# Editing a nanobody against an SRCR domain-containing protein

The target was an SRCR domain-containing protein from Pseudobdellovibrionaceae.

Target sequence: MKFIFTVLILYVGVYAQATYIDRAAYLLTKTGTMKTTLTLKDCGGIEQSQWLDCQSGDCKALVFDNAATCDTWDCKAVTAMNPQWCMSKDCKALVQRDPYQCESQNCKAIVGQSSDSCADHECVTLVETGSLSCE

Starting nanobody, numbered sequentially along the chain: QVQLQESGGGLVEAGGSLRLSCLGSGLTVSTFLMGWFRQAPGKEREFVASISSGDGTTNYADSVKGRFTISRDNAKNTVYLQMSSLKPEDTAVYYCAGSNVSVPGVWGQGTQVTVSS

All structures and changes in binding described here came from computation, not experiment.

## Variant 1

Ser99→Ile and Val101→Arg changed the binder's CDR3 loop. The starting design had no reliable placement on the target, so the old contacts were unknown. Predicted affinity rose. Ile99 lay against target Thr72, Trp73, Lys76 and Trp85, while Arg101 met target Thr69 and formed a salt bridge with Asp71. Nonpolar packing and charge pairing may both have helped. This variant became the parent, the best design so far and the base for further edits.

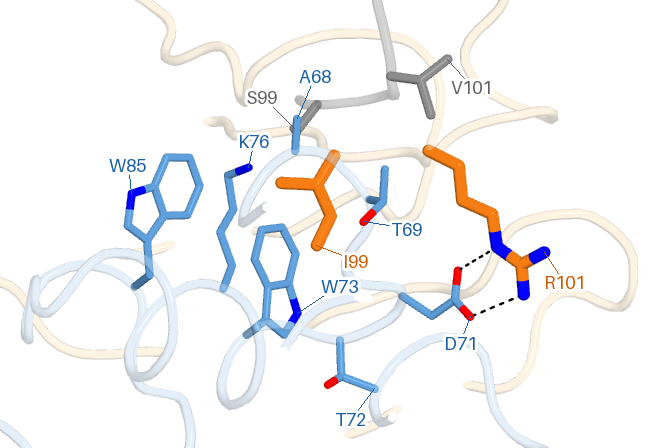
Ser99→Ile and Val101→Arg near target Asp71, Trp73 and Trp85, with old side chains gray, new ones orange and target residues blue. Throughout, dashed lines are the polar contacts of just the one model drawn; some don't hold up in repeat predictions, and the text doesn't count them.

## Variant 2

Ile99→Lys replaced the side chain resting on target Thr72, Trp73, Lys76 and Trp85. The edit was predicted to be very harmful, and the parent stayed. No dependable complex emerged, probably because a positive charge suited neither the tryptophans nor the neighboring Lys76.

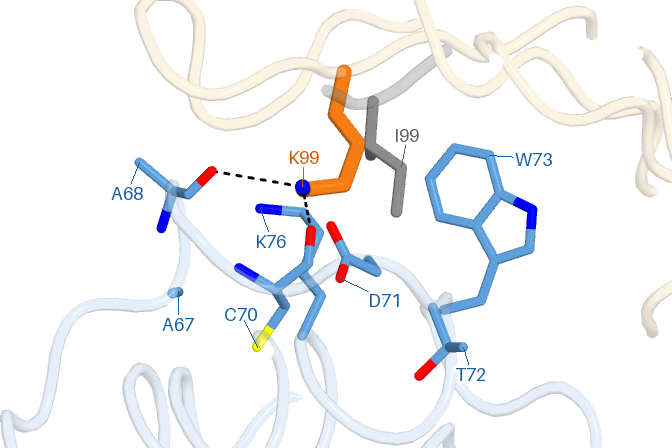
Ile99→Lys with target Thr72, Trp73 and Lys76.

## Variant 3

Gly105→Asp altered a CDR3 residue that grazed target Lys76 and Trp85. Predicted affinity fell sharply, and the edit was dropped. Aspartate might have paired with Lys76, but the binder's placement became uncertain. The loop may have needed glycine's small size or backbone freedom.

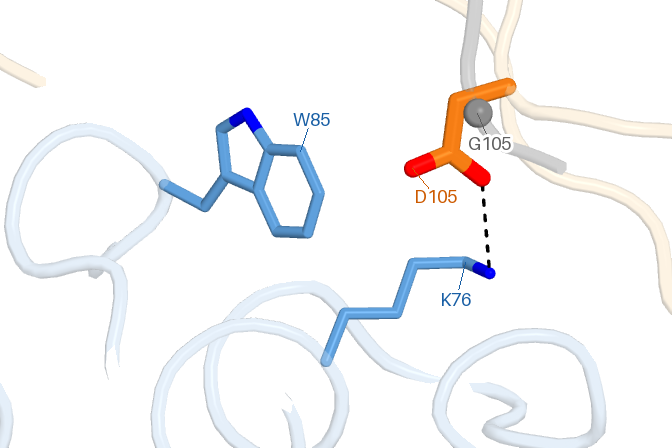
Gly105→Asp with target Lys76 and Trp85.

## Variant 4

Ser50→Arg changed a CDR2 residue lying against target Trp73, and Pro104→Arg a CDR3 residue that brushed target Ala68 and Lys76. The pair was predicted to be strongly harmful and was discarded. With no clear binding position left, crowding at Trp73 and repulsion from Lys76 were both possible causes.

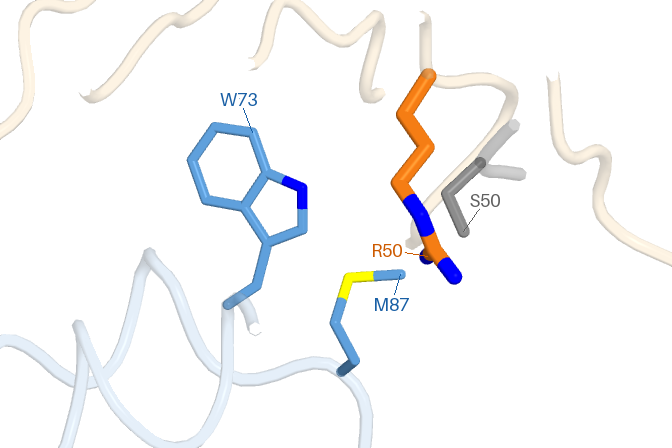
Ser50→Arg with target Trp73 and Met87.

## Variant 5

Asn100→Pro, Pro104→Glu and Gly105→Pro came together in CDR3. The old residues lightly touched the target: Asn100 at Ala68 and Cys70, Pro104 at Ala68 and Lys76, and Gly105 at Lys76 and Trp85. Predicted affinity fell steeply, so the parent was kept. The complex could not be reliably modelled. Proline restricts the backbone, and rearranging prolines may have distorted the loop.

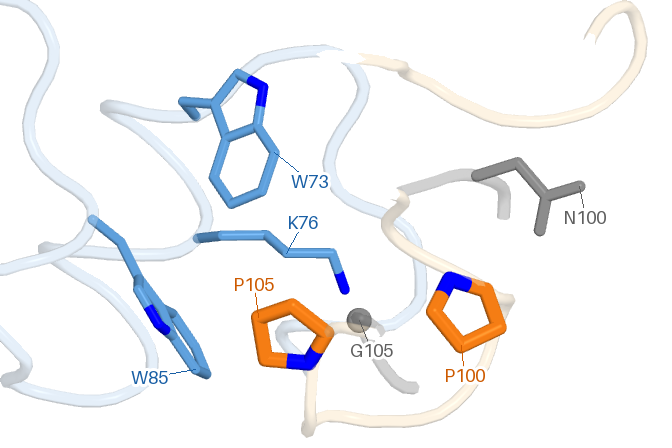
Gly105→Pro and Asn100→Pro with target Trp73, Lys76 and Trp85.

## Variant 6

Gly105→Val put a nonpolar side chain where glycine skimmed target Lys76 and Trp85. It was predicted to be highly harmful and was not kept. The binder lost its defined position, as it had with aspartate, suggesting a problem of space or backbone shape more than charge.

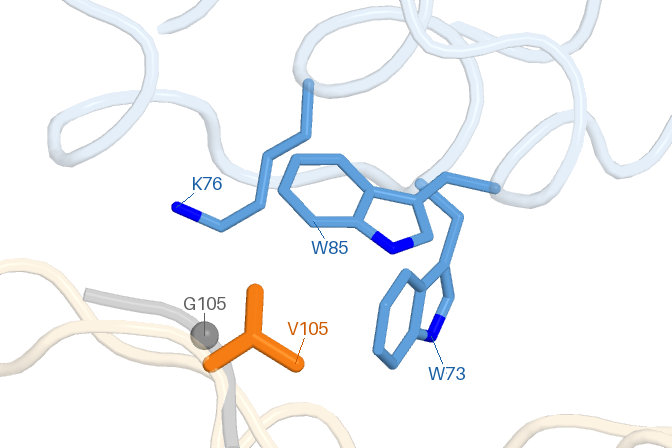
Gly105→Val with target Trp73, Lys76 and Trp85.

## Variant 7

Leu33→Trp enlarged a CDR1 residue nestled against target Thr72 and Trp73. A large fall in predicted affinity left the parent in place. No credible arrangement was found, perhaps because the rigid indole ring could not fit where leucine had.

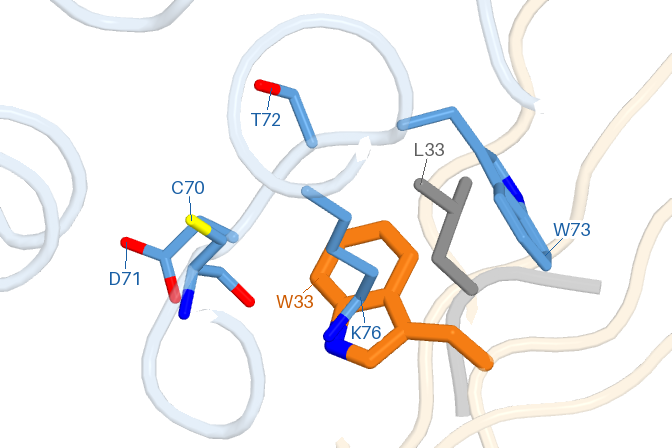
Leu33→Trp with target Asp71, Thr72 and Trp73.

## Variant 8

Asn59→Asp changed a CDR2 residue in contact with target Met87. Predicted affinity rose greatly, and this variant became the parent. Asp59 still rested on Met87, so the contacts did not explain the gain. The edit added a negative charge with almost no change in shape, which hinted at a longer-range electrostatic effect.

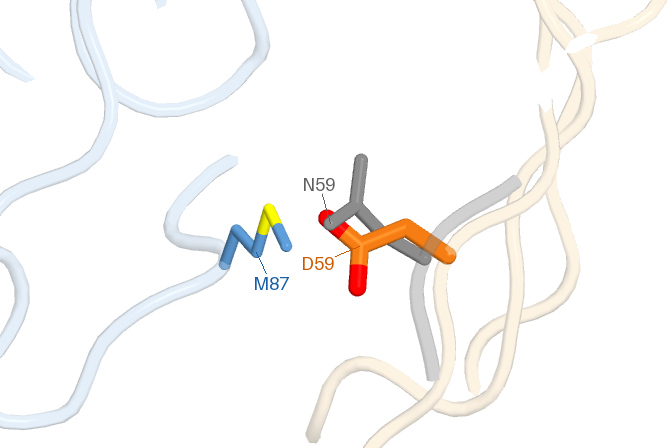
Asn59→Asp with target Met87.

## Variant 9

Gly35→Ala in CDR1 and Ala97→Glu in CDR3 enlarged two small binder residues. Gly35 had grazed target Trp73, and Ala97 had sat against it. The edits were predicted to be very harmful and were rejected. The binder no longer settled in a clear position, possibly because extra bulk or a buried charge obstructed the tryptophan.

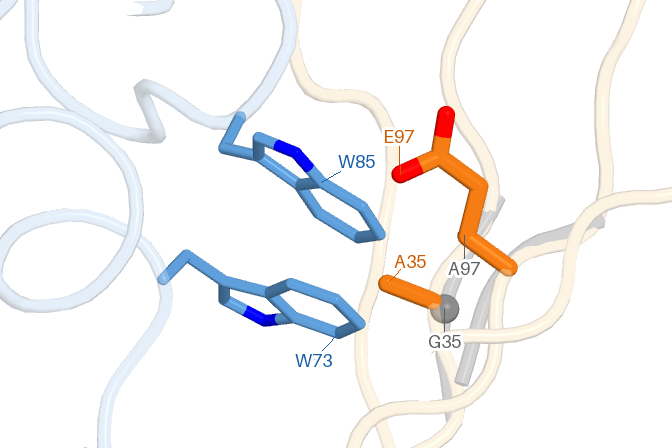
Ala97→Glu and Gly35→Ala, laid onto the parent's pose, with target Trp73 and Trp85.

## Variant 10

Leu33→Met replaced a binder contact with target Trp73, while Gly98→Met changed a CDR3 residue just reaching target Trp73 and Trp85. Predicted affinity fell heavily, and the parent remained. The complex became uncertain. Methionine often suits aromatic neighbors, but there may have been no room for it at 98, or a poorer fit at 33.

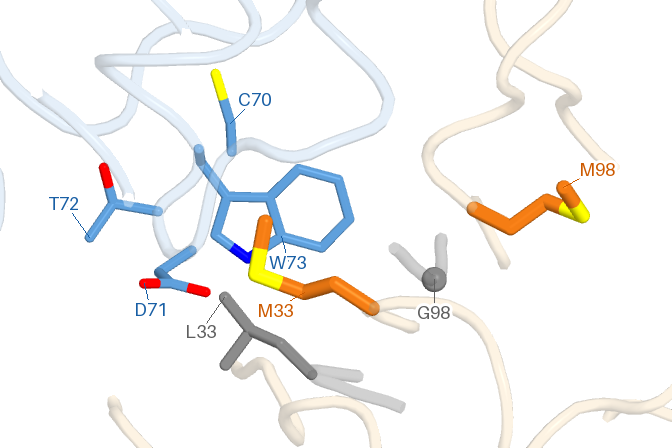
Leu33→Met and Gly98→Met with target Thr72 and Trp73.

## Variant 11

Ile99→Ser and Arg101→Val restored starting residues, alongside Val103→Ile in CDR3. On the target, Ile99 had contacted Thr72, Trp73, Lys76 and Trp85, Arg101 had met Thr69 and paired with Asp71, and Val103 had brushed Ala68. The set was predicted to be strongly harmful and was dropped.

Ser99 retained target Trp73 and hydrogen-bonded to Lys76, Val101 only skimmed target Ala68 and Thr69, and Ile103 made no lasting contact. Binder Glu44 gained a salt bridge to target Lys92, but binder Ser50 lost target Trp73, and binder Lys65 approached the like-charged target Lys35. The new polar bonds apparently could not offset the lost packing and Asp71 pairing.

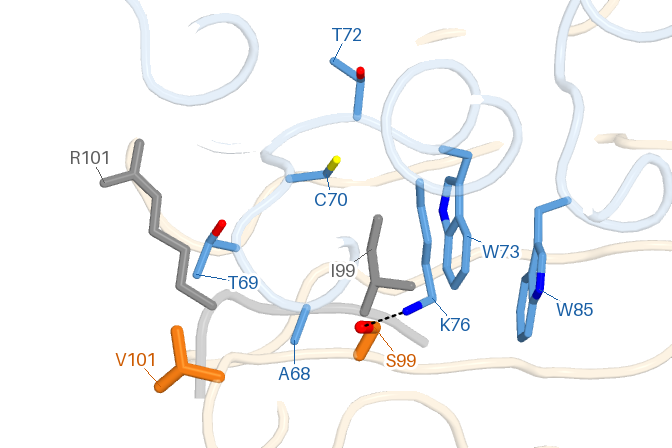
Ile99→Ser and Arg101→Val with target Thr69, Trp73, Lys76 and Trp85.

## Variant 12

Arg101→Tyr replaced the binder's partner for target Thr69 and Asp71, and Ser102→Pro changed a CDR3 residue lightly touching target Ala68. Predicted affinity fell markedly, so neither edit was kept. No reliable placement remained. Tyrosine could not form the salt bridge, and proline may have strained the loop.

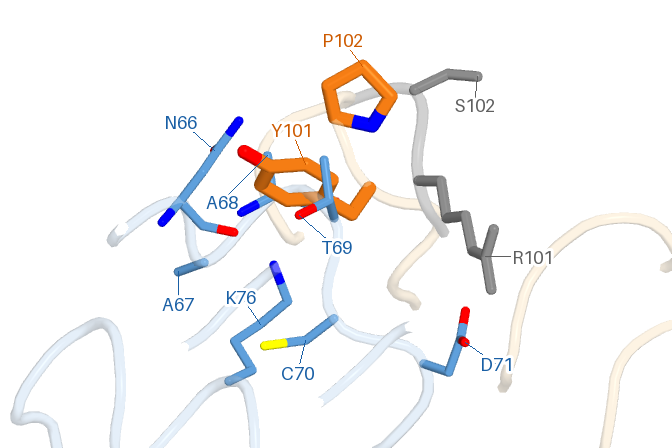
Arg101→Tyr and Ser102→Pro, laid onto the parent's pose, with target Ala68, Thr69 and Asp71.

## Variant 13

Ser102→Arg and Val103→Phe enlarged binder residues that grazed target Ala68, while Gly105→Ser altered the one beside target Lys76 and Trp85. Together they were predicted to be very harmful, and the parent stood. The binding position was again unresolved. Losing Gly105 could have sufficed, judging by earlier variants, though the bulkier neighbors may have contributed.

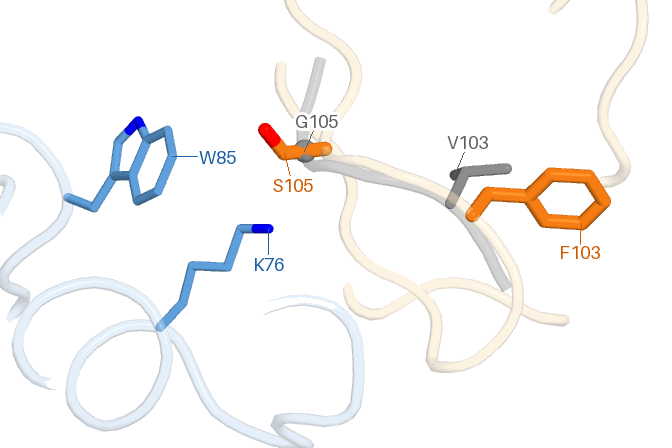
Gly105→Ser and Val103→Phe with target Lys76 and Trp85.

## Variant 14

Ile99→Tyr brought a ring to the binder position touching target Thr72, Trp73, Lys76 and Trp85. Asn100→Val accompanied it, replacing a faint contact with target Ala68. Predicted affinity fell sharply, and both were discarded. There was no trustworthy complex to inspect. Tyrosine's hydroxyl may have lacked a partner, or branched valine may have disturbed the loop.

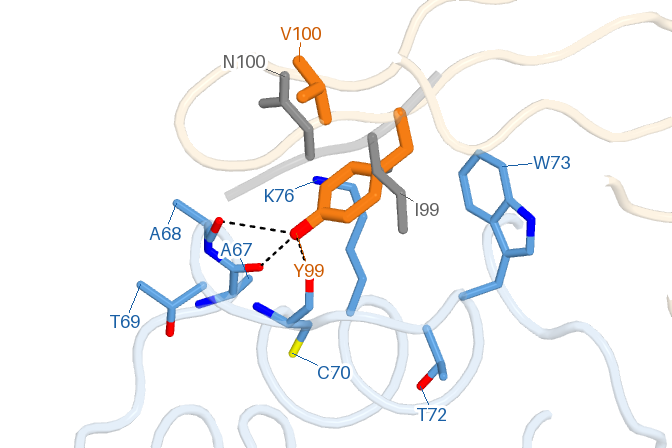
Ile99→Tyr and Asn100→Val with target Ala68, Trp73 and Lys76.

## Variant 15

Asp55→Gly in CDR2 joined Ile99→Phe and Ser102→Val. Asp55 had no persistent target contact, Ile99 lay against target Thr72, Trp73, Lys76 and Trp85, and Ser102 brushed target Ala68. The combination was predicted to be helpful and became the parent.

Phe99 contacted target Cys70, Trp73 and Lys76, while Gly55 and Val102 made no lasting contact. Binder Ser50 gained a hydrogen bond to target Trp73, and binder Pro104 a backbone hydrogen bond to target Lys76. Binder Leu33 regained target Thr72, though binder Arg45 lost its packing against target Gln84. A nonpolar ring may have seated the loop better, but its effect was not isolated.

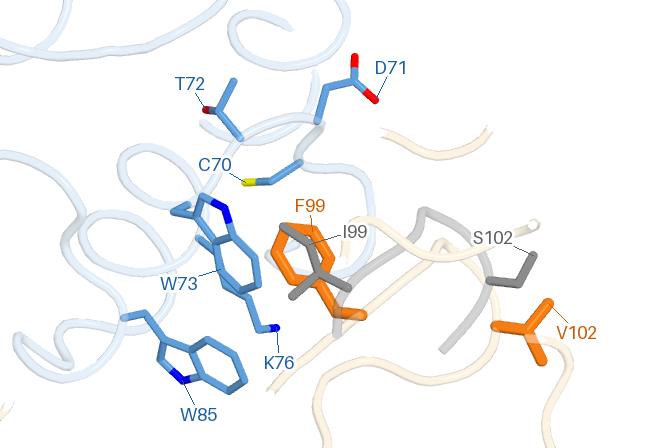
Ile99→Phe and Ser102→Val with target Cys70, Trp73 and Lys76.

## Variant 16

Leu33→Ile reshaped a binder contact with target Thr72 and Trp73. Ala97→Tyr and Gly98→Phe added rings where small residues had skimmed target Trp73 and Trp85. Predicted affinity fell steeply, and the parent was retained. The binder could not be placed with confidence, plausibly because the rings filled space that the target's tryptophans needed.

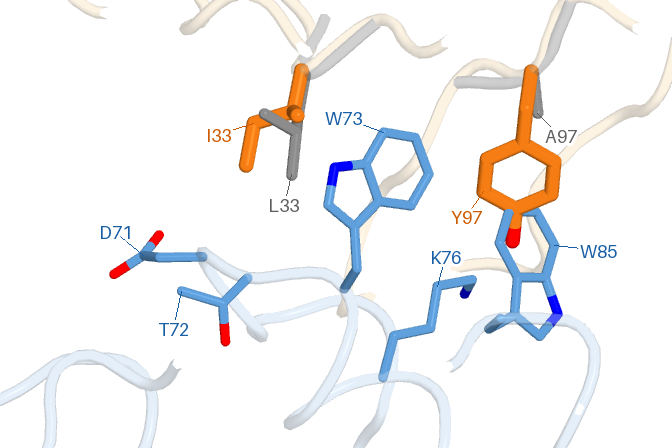
Leu33→Ile and Ala97→Tyr, laid onto the parent's pose, with target Thr72, Trp73 and Trp85.

## Variant 17

The edits were Asp59→Asn, Phe99→Ser and Arg101→Pro. On the target, Asp59 had touched Met87, Phe99 had met Cys70, Trp73 and Lys76, and Arg101 had engaged Thr69 and Asp71. The variant was predicted to be highly harmful and was rejected.

Asn59 kept target Met87, Ser99 touched target Trp73 and hydrogen-bonded to Lys76, and Pro101 kept target Thr69 without the salt bridge. Binder Ser50 also lost target Trp73, and binder Lys65 neared target Lys35. Each edit removed a feature of an earlier gain, so all may have contributed.

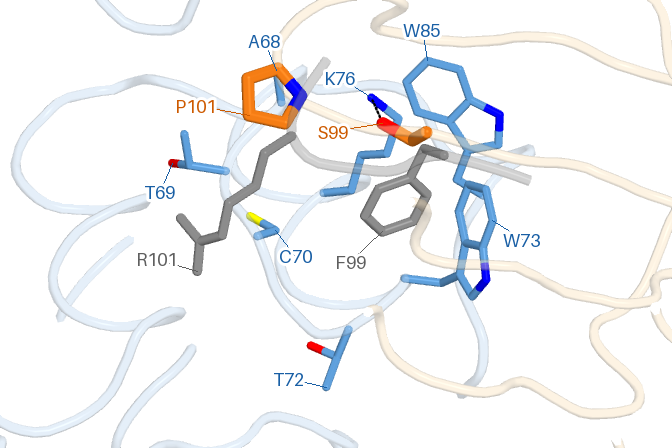
Phe99→Ser and Arg101→Pro with target Thr69, Trp73 and Lys76.

## The resulting design

Variant 15 was the best overall, with far higher predicted affinity than the start and a confidently modelled interface. It carried Asp55→Gly, Asn59→Asp, Ser99→Phe, Val101→Arg and Ser102→Val.

Final sequence: QVQLQESGGGLVEAGGSLRLSCLGSGLTVSTFLMGWFRQAPGKEREFVASISSGGGTTDYADSVKGRFTISRDNAKNTVYLQMSSLKPEDTAVYYCAGFNRVVPGVWGQGTQVTVSS

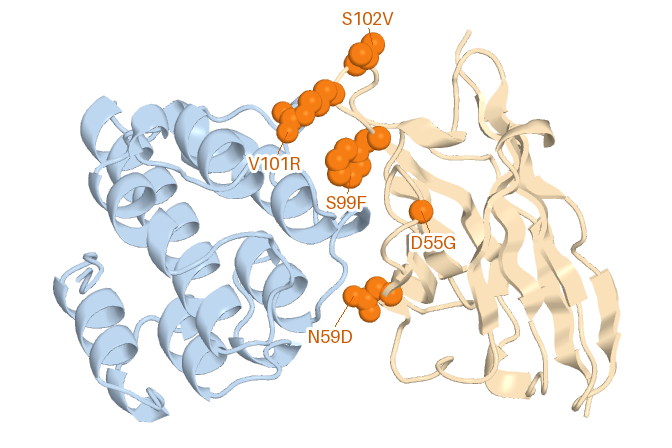
The whole final complex, with the target pale blue, the binder pale orange and side chains that differ from the start as orange spheres.

## What the predictions favor

The modelled interface centered on target Trp73, surrounded by binder Leu33, Phe37, Ser50 and Phe99. The nanobody's framework, though never edited, carried much of the rest: Phe37 and Trp107 lay against target Trp85, Phe47 met target Met87, and Arg45 hydrogen-bonded to target Gln84 and Lys92.

The predictions favor a nonpolar side chain such as phenylalanine or isoleucine at binder position 99, arginine at 101 to pair with target Asp71, and aspartate at 59 beside target Met87. Only the benefit of Asp59 was isolated, and its cause remained unclear. They also favor keeping binder Leu33, Ser50, Pro104 and Gly105, with small residues at 35, 97 and 98, although much of that evidence came from combined edits.

They disfavor lysine at 99, any tested replacement of Gly105, new prolines in CDR3, and added bulk or charge at the small binder positions facing the target's tryptophans.